Researcher: The target is L-threonylcarbamoyladenylate synthase from Actinomycetota: MNDAVVALRARRPVVLPTDTVYGLMAWPGRPEPVERLYRLKGRDPFKPIALLAASMDALVEALPELDVAQAERFLPGGYTLIVPNPEHRFPWITGADPGTIGVRVPVLPPVTAEIVSAIGYVCATSANAAGGPDPRRLEDVPEEIRSACGAVVDGGELPGVPSTVLDLTSGGGEARVLREGEARP

The starting binder is a nanobody, numbered sequentially along its chain: AVQLQASGGGFVQPGGSLRLSCAASGFTFSSGAMGWFRQAPGKEREFVSSINWATDYTNYADSVKGRFTISRDNSKNTVYLQMNSLRAEDTATYYCAKVTRSNYYGVTIYWGQGTQVTVSS

Co-folded model of the target and the binder:
Amino acid sequence: MNDAVVALRARRPVVLPTDTVYGLMAWPGRPEPVERLYRLKGRDPFKPIALLAASMDALVEALPELDVAQAERFLPGGYTLIVPNPEHRFPWITGADPGTIGVRVPVLPPVTAEIVSAIGYVCATSANAAGGPDPRRLEDVPEEIRSACGAVVDGGELPGVPSTVLDLTSGGGEARVLREGEARP
Amino acid sequence: AVQLQASGGGFVQPGGSLRLSCAASGFTFSSGAMGWFRQAPGKEREFVSSINWATDYTNYADSVKGRFTISRDNSKNTVYLQMNSLRAEDTATYYCAKVTRSNYYGVTIYWGQGTQVTVSS
């Protein structure tokens, strides 16, 4: 069994390569692993962290209320979608407003895809201190973060281009671009 | 307009207890978070504790976890901070706050007036 899968199941954070940057990830089923993740990054408990799923099926398992037809216009892909969260699922990752949640189904490096598929979904943020530079290489990930994780996987140099962030919670079903990434809606 | 009135501060010996209250008005309690921050002289204002109004999820700074308990009373629109096992380093002005999301990446914090907590022998 992969060391990162063992770590995630033991509720320990991991550092994994993603489609964009190195990600700091935790199992989001309980508050404690997520709270540890917030502490490692710094001090804004009111900022949300994205839910990253291995597949659309896993995302629907995590968020049964998801408008799949709408989400499938963009996912899988290089997007973070902000969607309604009417049942207030995962209140420890949604920050100040539990009524919305950021979700991703990225095309991951093979090693990370295998790990996340074994868990189904994780919460994920960049593996840097809050406000710090984007970690494109494993050595860009602060030692304090690496040493606190149950597993760290080196995937070489990553693109460093963030996902495109779309807000799907604005009325009328229209997508509003909050941040431009490489993917274009 | 959001109005927040904090009370319950005072002088207490180390190891003692205090209970802070924050009465709130001017917003809907169906969403958002409320919490406590503190600021000691010469230091930055720091997070102490929060409770999410919609989910009852509570969060604590490591320095107070296990000693402080946040709670709420919806019928009184009031948030409480029970502070036990107080230490000298807990001396600060304590501020009640309402926290809402201004956008996905940002928050707006509405501050109440502070109440002084002094822990000394």

Modeller: Every structure and binding outcome here comes from computation, not measurement.

Researcher: Will the target be bound less tightly after R101→Q and S102→I in the binder's CDR3?

Modeller: No, it is predicted to be bound more tightly, and this design becomes the template. R101 hydrogen-bonds to target T100 and the backbone of T94 and D97. The shorter, neutral glutamine instead packs against target A96 and D97 and bonds to their backbone. Position 102 makes no lasting contact either way, so glutamine is the likelier contributor, though its effect is not isolated.

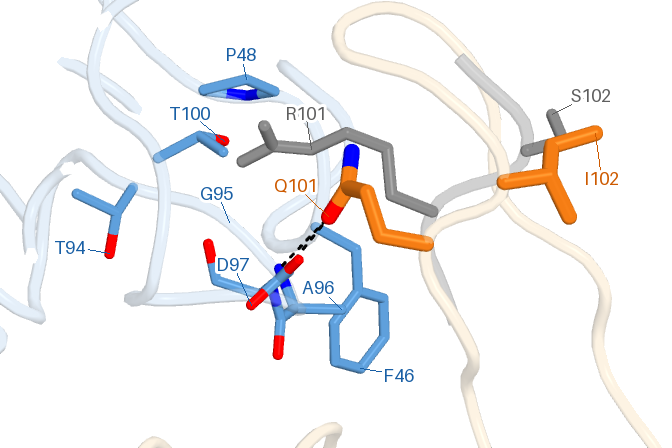
R101→Q and S102→I, with old side chains gray, new ones orange, and target residues including T94, A96, D97 and T100 blue. Only one of the repeated predictions is pictured each time, with dashes for its possible hydrogen bonds; only those that persist from model to model count as bonds in the text.

Researcher: Do T55→V, V99→S, Q101→N and Y105→D render the binder less effective?

Modeller: Yes, far less effective in the prediction, with no reliable pose. In the template, V99 touches target F46, and Y105 lies against target V165 and L178. Polar replacements plausibly spoil those hydrophobic contacts, but any of the four changes could contribute.

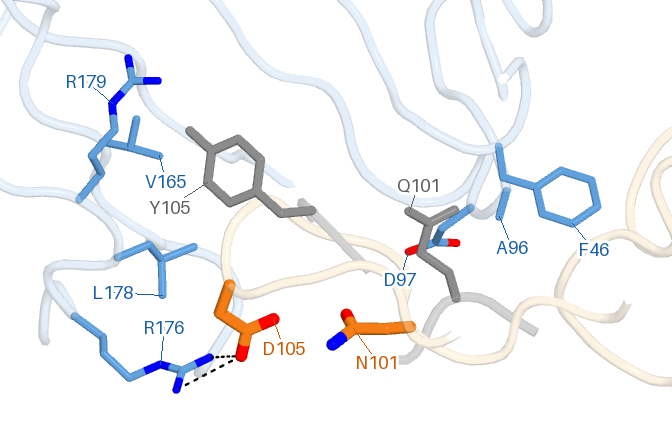
Q101→N and Y105→D, with target A96, D97, V165 and L178.

Researcher: How would you characterise the impact of T28→D, V107→L, T108→E and I109→V on the bound state?

Modeller: The modelled bound state is stabilised, and all four changes enter the template. In CDR3, V107 only grazes target F46 and A96, whereas the longer leucine rests against F46 and K47. Binder F37 also gains contact with target F46, and binder N59 with target E35, while Q101 trades packing against target A96 for P48. The other changed positions form no steady contacts, so I suspect fuller packing around F46 matters most.

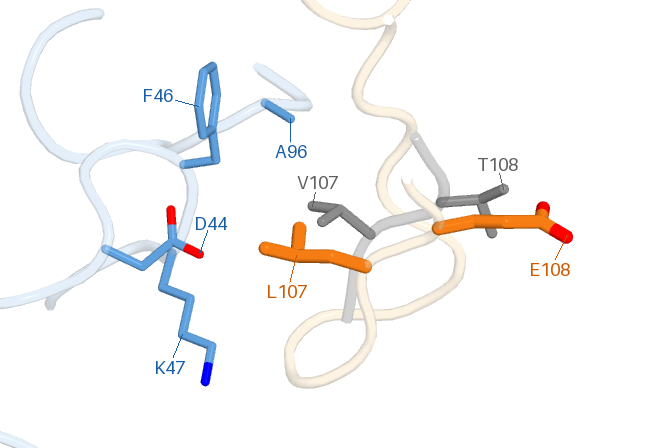
V107→L and T108→E, with target D44, F46, K47 and A96.

Researcher: Do G32→D, N52→Q, N59→D and Y105→H confer improved recognition of the target?

Modeller: No, predicted recognition worsens greatly, and the binder's placement becomes uncertain. In the template's CDR2, N52 bonds to the backbone of target A96, and N59 touches target E35. A longer amide might miss that bond, and aspartate could repel E35, though neither explanation is tested alone.

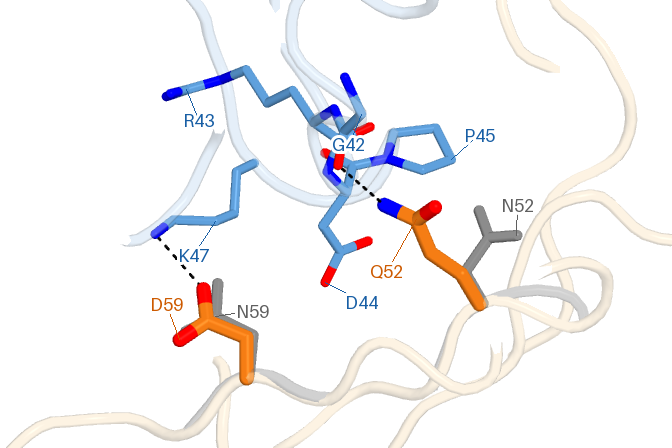
N52→Q and N59→D, with the old binder overlaid on the new pose beside target R43, D44 and P45.

Researcher: If V99→D and L107→E were the only differences from the template, would binding remain the same?

Modeller: No, it is expected to fall sharply, and no trustworthy pose emerges. Both original CDR3 side chains contact target F46. Burying two carboxylates against that aromatic ring is probably costly, even with target K47 nearby.

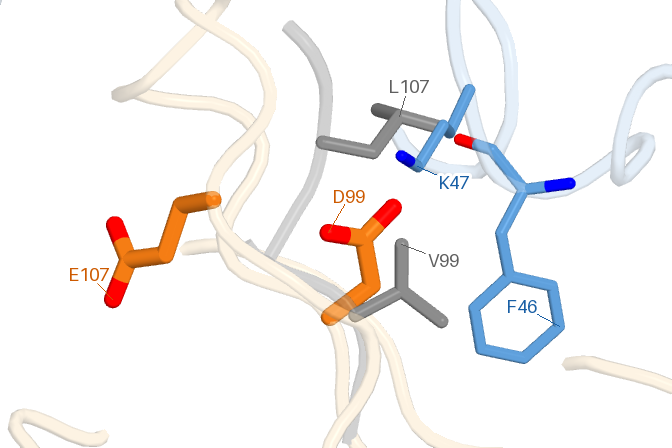
V99→D and L107→E, with the old binder overlaid on the new pose beside target F46 and K47.

Researcher: Will the target be bound less tightly after N52→L, I102→G, Y105→D and L107→A?

Modeller: Yes, far less tightly by prediction, with no dependable pose to inspect. Leucine lacks the amide of N52, aspartate replaces the ring lying against target V165 and R179, and alanine has little reach toward target F46 and K47. Several supports probably disappear together.

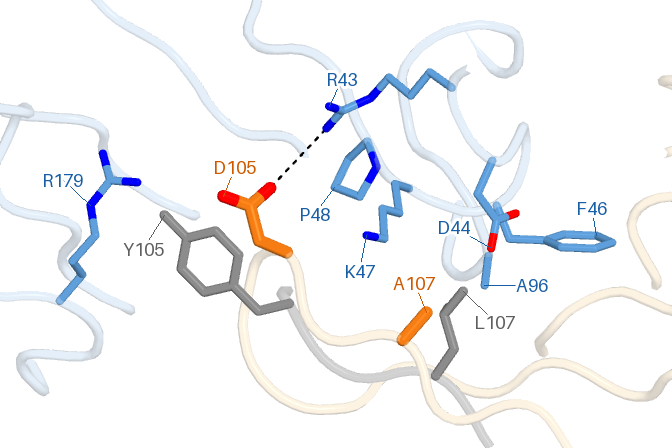
Y105→D and L107→A, with target F46, K47 and R179.

Researcher: Do T55→V and N103→S make the binder less effective?

Modeller: No, it is predicted to be about equally effective, so the template stays. Valine resembles threonine in shape and keeps this CDR2 position against target H88, P91 and P98. Position 103 has no stable contact before or after. Binder N52 loses its contacts with target A96 and P98 at no evident cost.

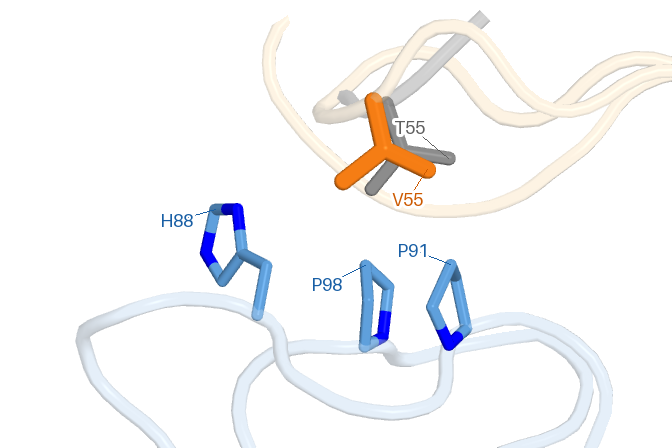
T55→V, with target H88, P91 and P98.

Researcher: What is the impact of Q101→R and L107→V on the bound state?

Modeller: It is strongly destabilised in the prediction. Both changes restore starting residues. Arginine forms a salt bridge with target D97 but loses glutamine's contact with target P48 and bond to the A96 backbone. Valine still touches target F46 but no longer K47. The salt bridge apparently cannot make up for the combined losses.

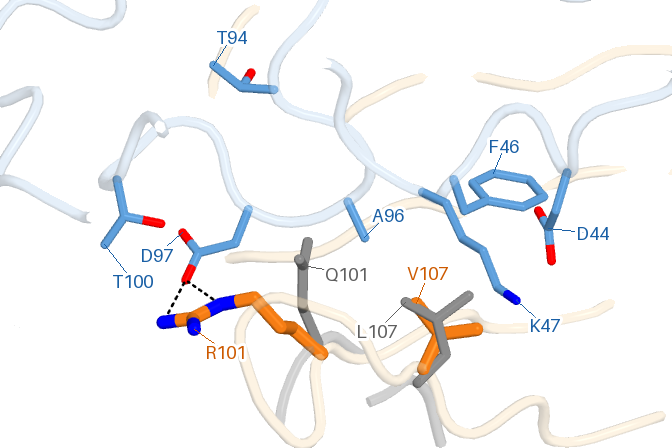
Q101→R and L107→V, with target F46, K47, A96 and D97.

Researcher: Do Q101→Y and Y104→M improve recognition?

Modeller: No, computed recognition is far worse, and the pose is unresolved. The template's Y104 lies against target P48, I82 and G102. Methionine may replace that broad ring poorly, or tyrosine at 101 may crowd the target loop around A96 and D97.

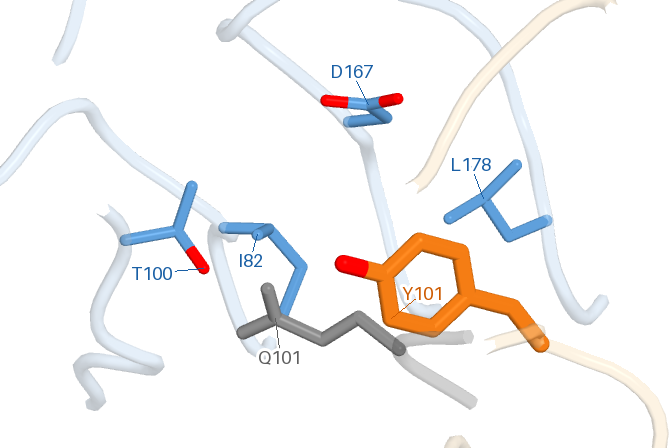
Q101→Y, with the old binder overlaid on the new pose beside target I82, T100, D167 and L178.

Researcher: With N52→D and T55→H as the only differences, would binding remain the same?

Modeller: No, it is predicted to decrease. Aspartate still touches target P98 but loses the bond to the A96 backbone, perhaps because its side chain cannot donate a hydrogen bond. Histidine gives up the packing against target H88, P91 and P98, suggesting that this patch prefers something compact. Binder N59 also loses contact with target E35.

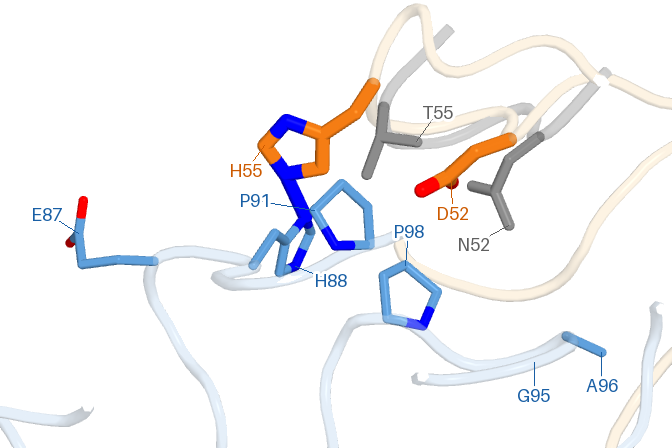
N52→D and T55→H, with target H88, P91, A96 and P98.

Researcher: Will the target be held less tightly after Y57→D and Y104→N?

Modeller: Yes, the expected hold is much weaker, and no convincing pose remains. In the template's CDR2, Y57 hydrogen-bonds to target E35 and packs against P91 and W92. Aspartate removes that ring and may repel E35, while asparagine removes the ring lying against target P48 and I82. Either loss could dominate.

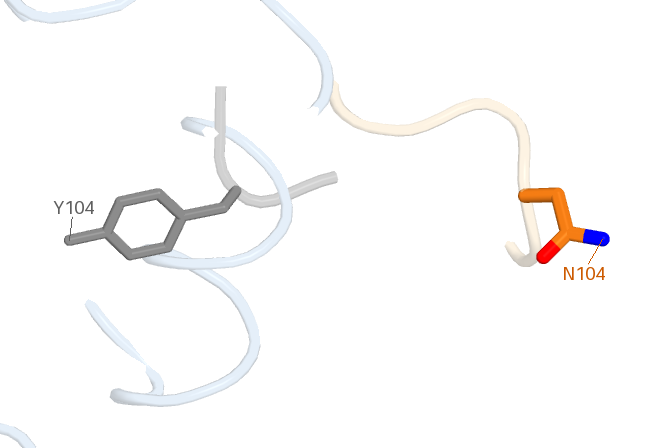
Y104→N, with the old binder overlaid on the new pose and no target residue near enough to draw.

Researcher: Do T55→V and D56→S render the binder less effective?

Modeller: No, predicted binding is about equal, and the template is unchanged. Valine here touches target H88 and P98 but not P91, and neither residue at 56 engages the target steadily. Binder N52 leaves target P98 and shifts its backbone bond from A96 to G95, suggesting some latitude along this loop.

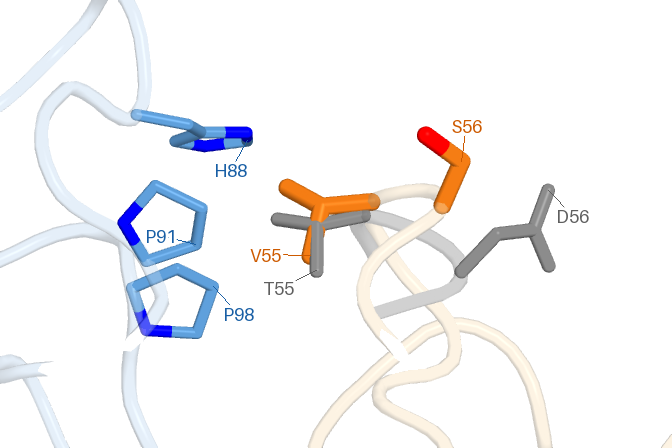
T55→V and D56→S, with target H88, P91 and P98.

Researcher: How do W53→L and G106→E affect the bound state?

Modeller: The computed bound state is stabilised, and this design becomes the template. Neither position 53 in CDR2 nor 106 in CDR3 has a persistent target contact before or after, and binder Q101 loses its packing against target P48. The contacts do not explain this gain.

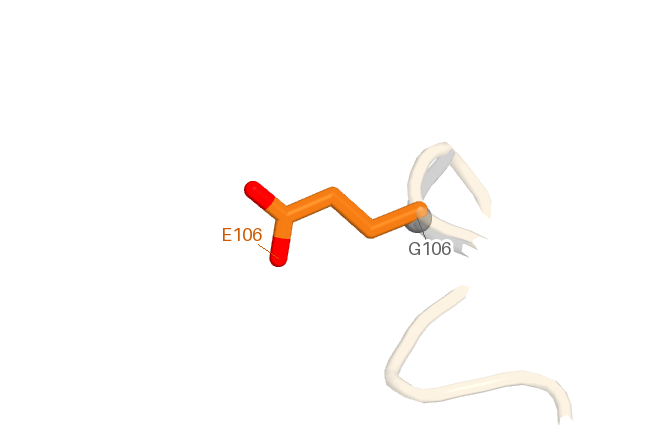
G106→E, with no target residue near enough to draw.

Researcher: Do G32→E, A54→M, V99→W and Y105→I confer better recognition?

Modeller: No, predicted recognition is much worse, and the binder sits differently. Position 99 moves from target F46 to A96 and D97, position 54 moves from target P98 to R176, and position 105 loses target V165 and L178. Glutamate at 32 finds no steady partner. Tryptophan may be too bulky beside F46, though the other changes could also drive the shift.

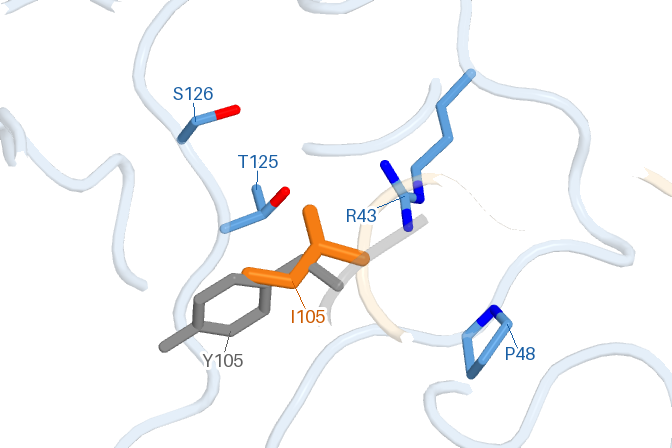
Y105→I, with the old binder overlaid on the new pose beside target R43, P48, T125 and S126.

Researcher: If only T55→V and Q101→M differed from the template, would binding remain the same?

Modeller: Yes, it is expected to stay about the same, and neither change is kept. Valine preserves threonine's contacts. Methionine loses glutamine's backbone bonds but packs against target P48, A96 and D97, while binder A33 gains contact with target A96. Extra packing may offset the missing hydrogen bonds.

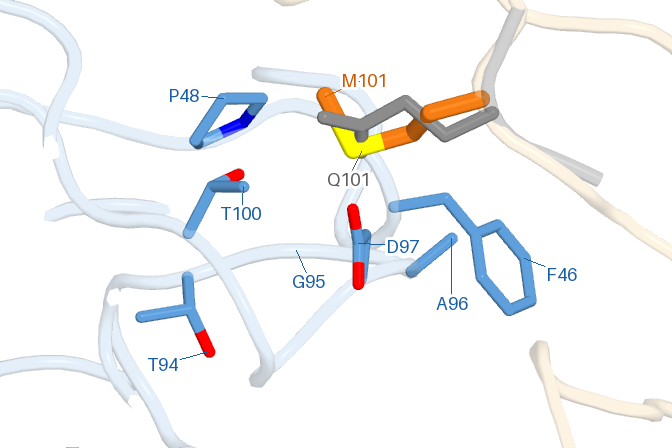
Q101→M, with target P48, A96 and D97.

Researcher: Which design is best overall?

Modeller: The template carrying T28→D, W53→L, R101→Q, S102→I, G106→E, V107→L, T108→E and I109→V. It has a confidently modelled interface and is predicted to bind far better than the start: AVQLQASGGGFVQPGGSLRLSCAASGFDFSSGAMGWFRQAPGKEREFVSSINLATDYTNYADSVKGRFTISRDNSKNTVYLQMNSLRAEDTATYYCAKVTQINYYELEVYWGQGTQVTVSS

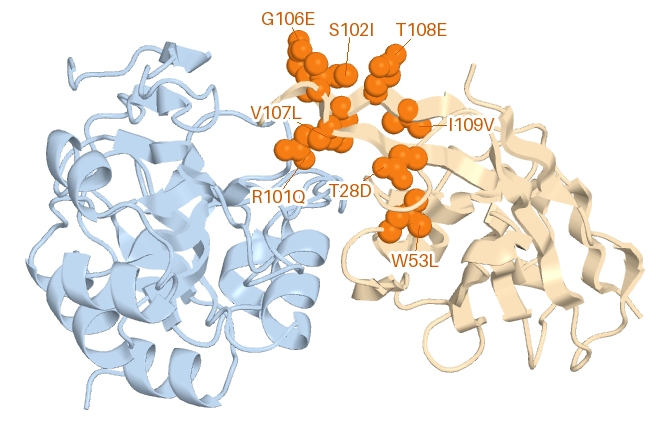
The whole final complex, with the target pale blue, the binder pale orange and side chains that differ from the start as orange spheres.

Researcher: What does this target want from a binder?

Modeller: The predictions favour a largely hydrophobic pocket around target F46, formed by binder A33, F37, F47, S50, V99 and L107, with leucine also reaching target K47. They favour keeping three tyrosines: Y57 against target E35, P91 and W92, Y104 against target P48, I82 and G102, and Y105 against target V165 and L178. Binder D62 and K65 add salt bridges to target R39 and E35, though neither is varied.

Along the target loop from A96 to P98, the preference is for asparagine at binder position 52, compact threonine or valine at 55, and neutral, flexible glutamine or methionine at 101. The predictions disfavour acids or great bulk beside target F46, shorter side chains at 107, and replacing the contacting tyrosines. Because the changes come in groups, each single-position preference remains an inference.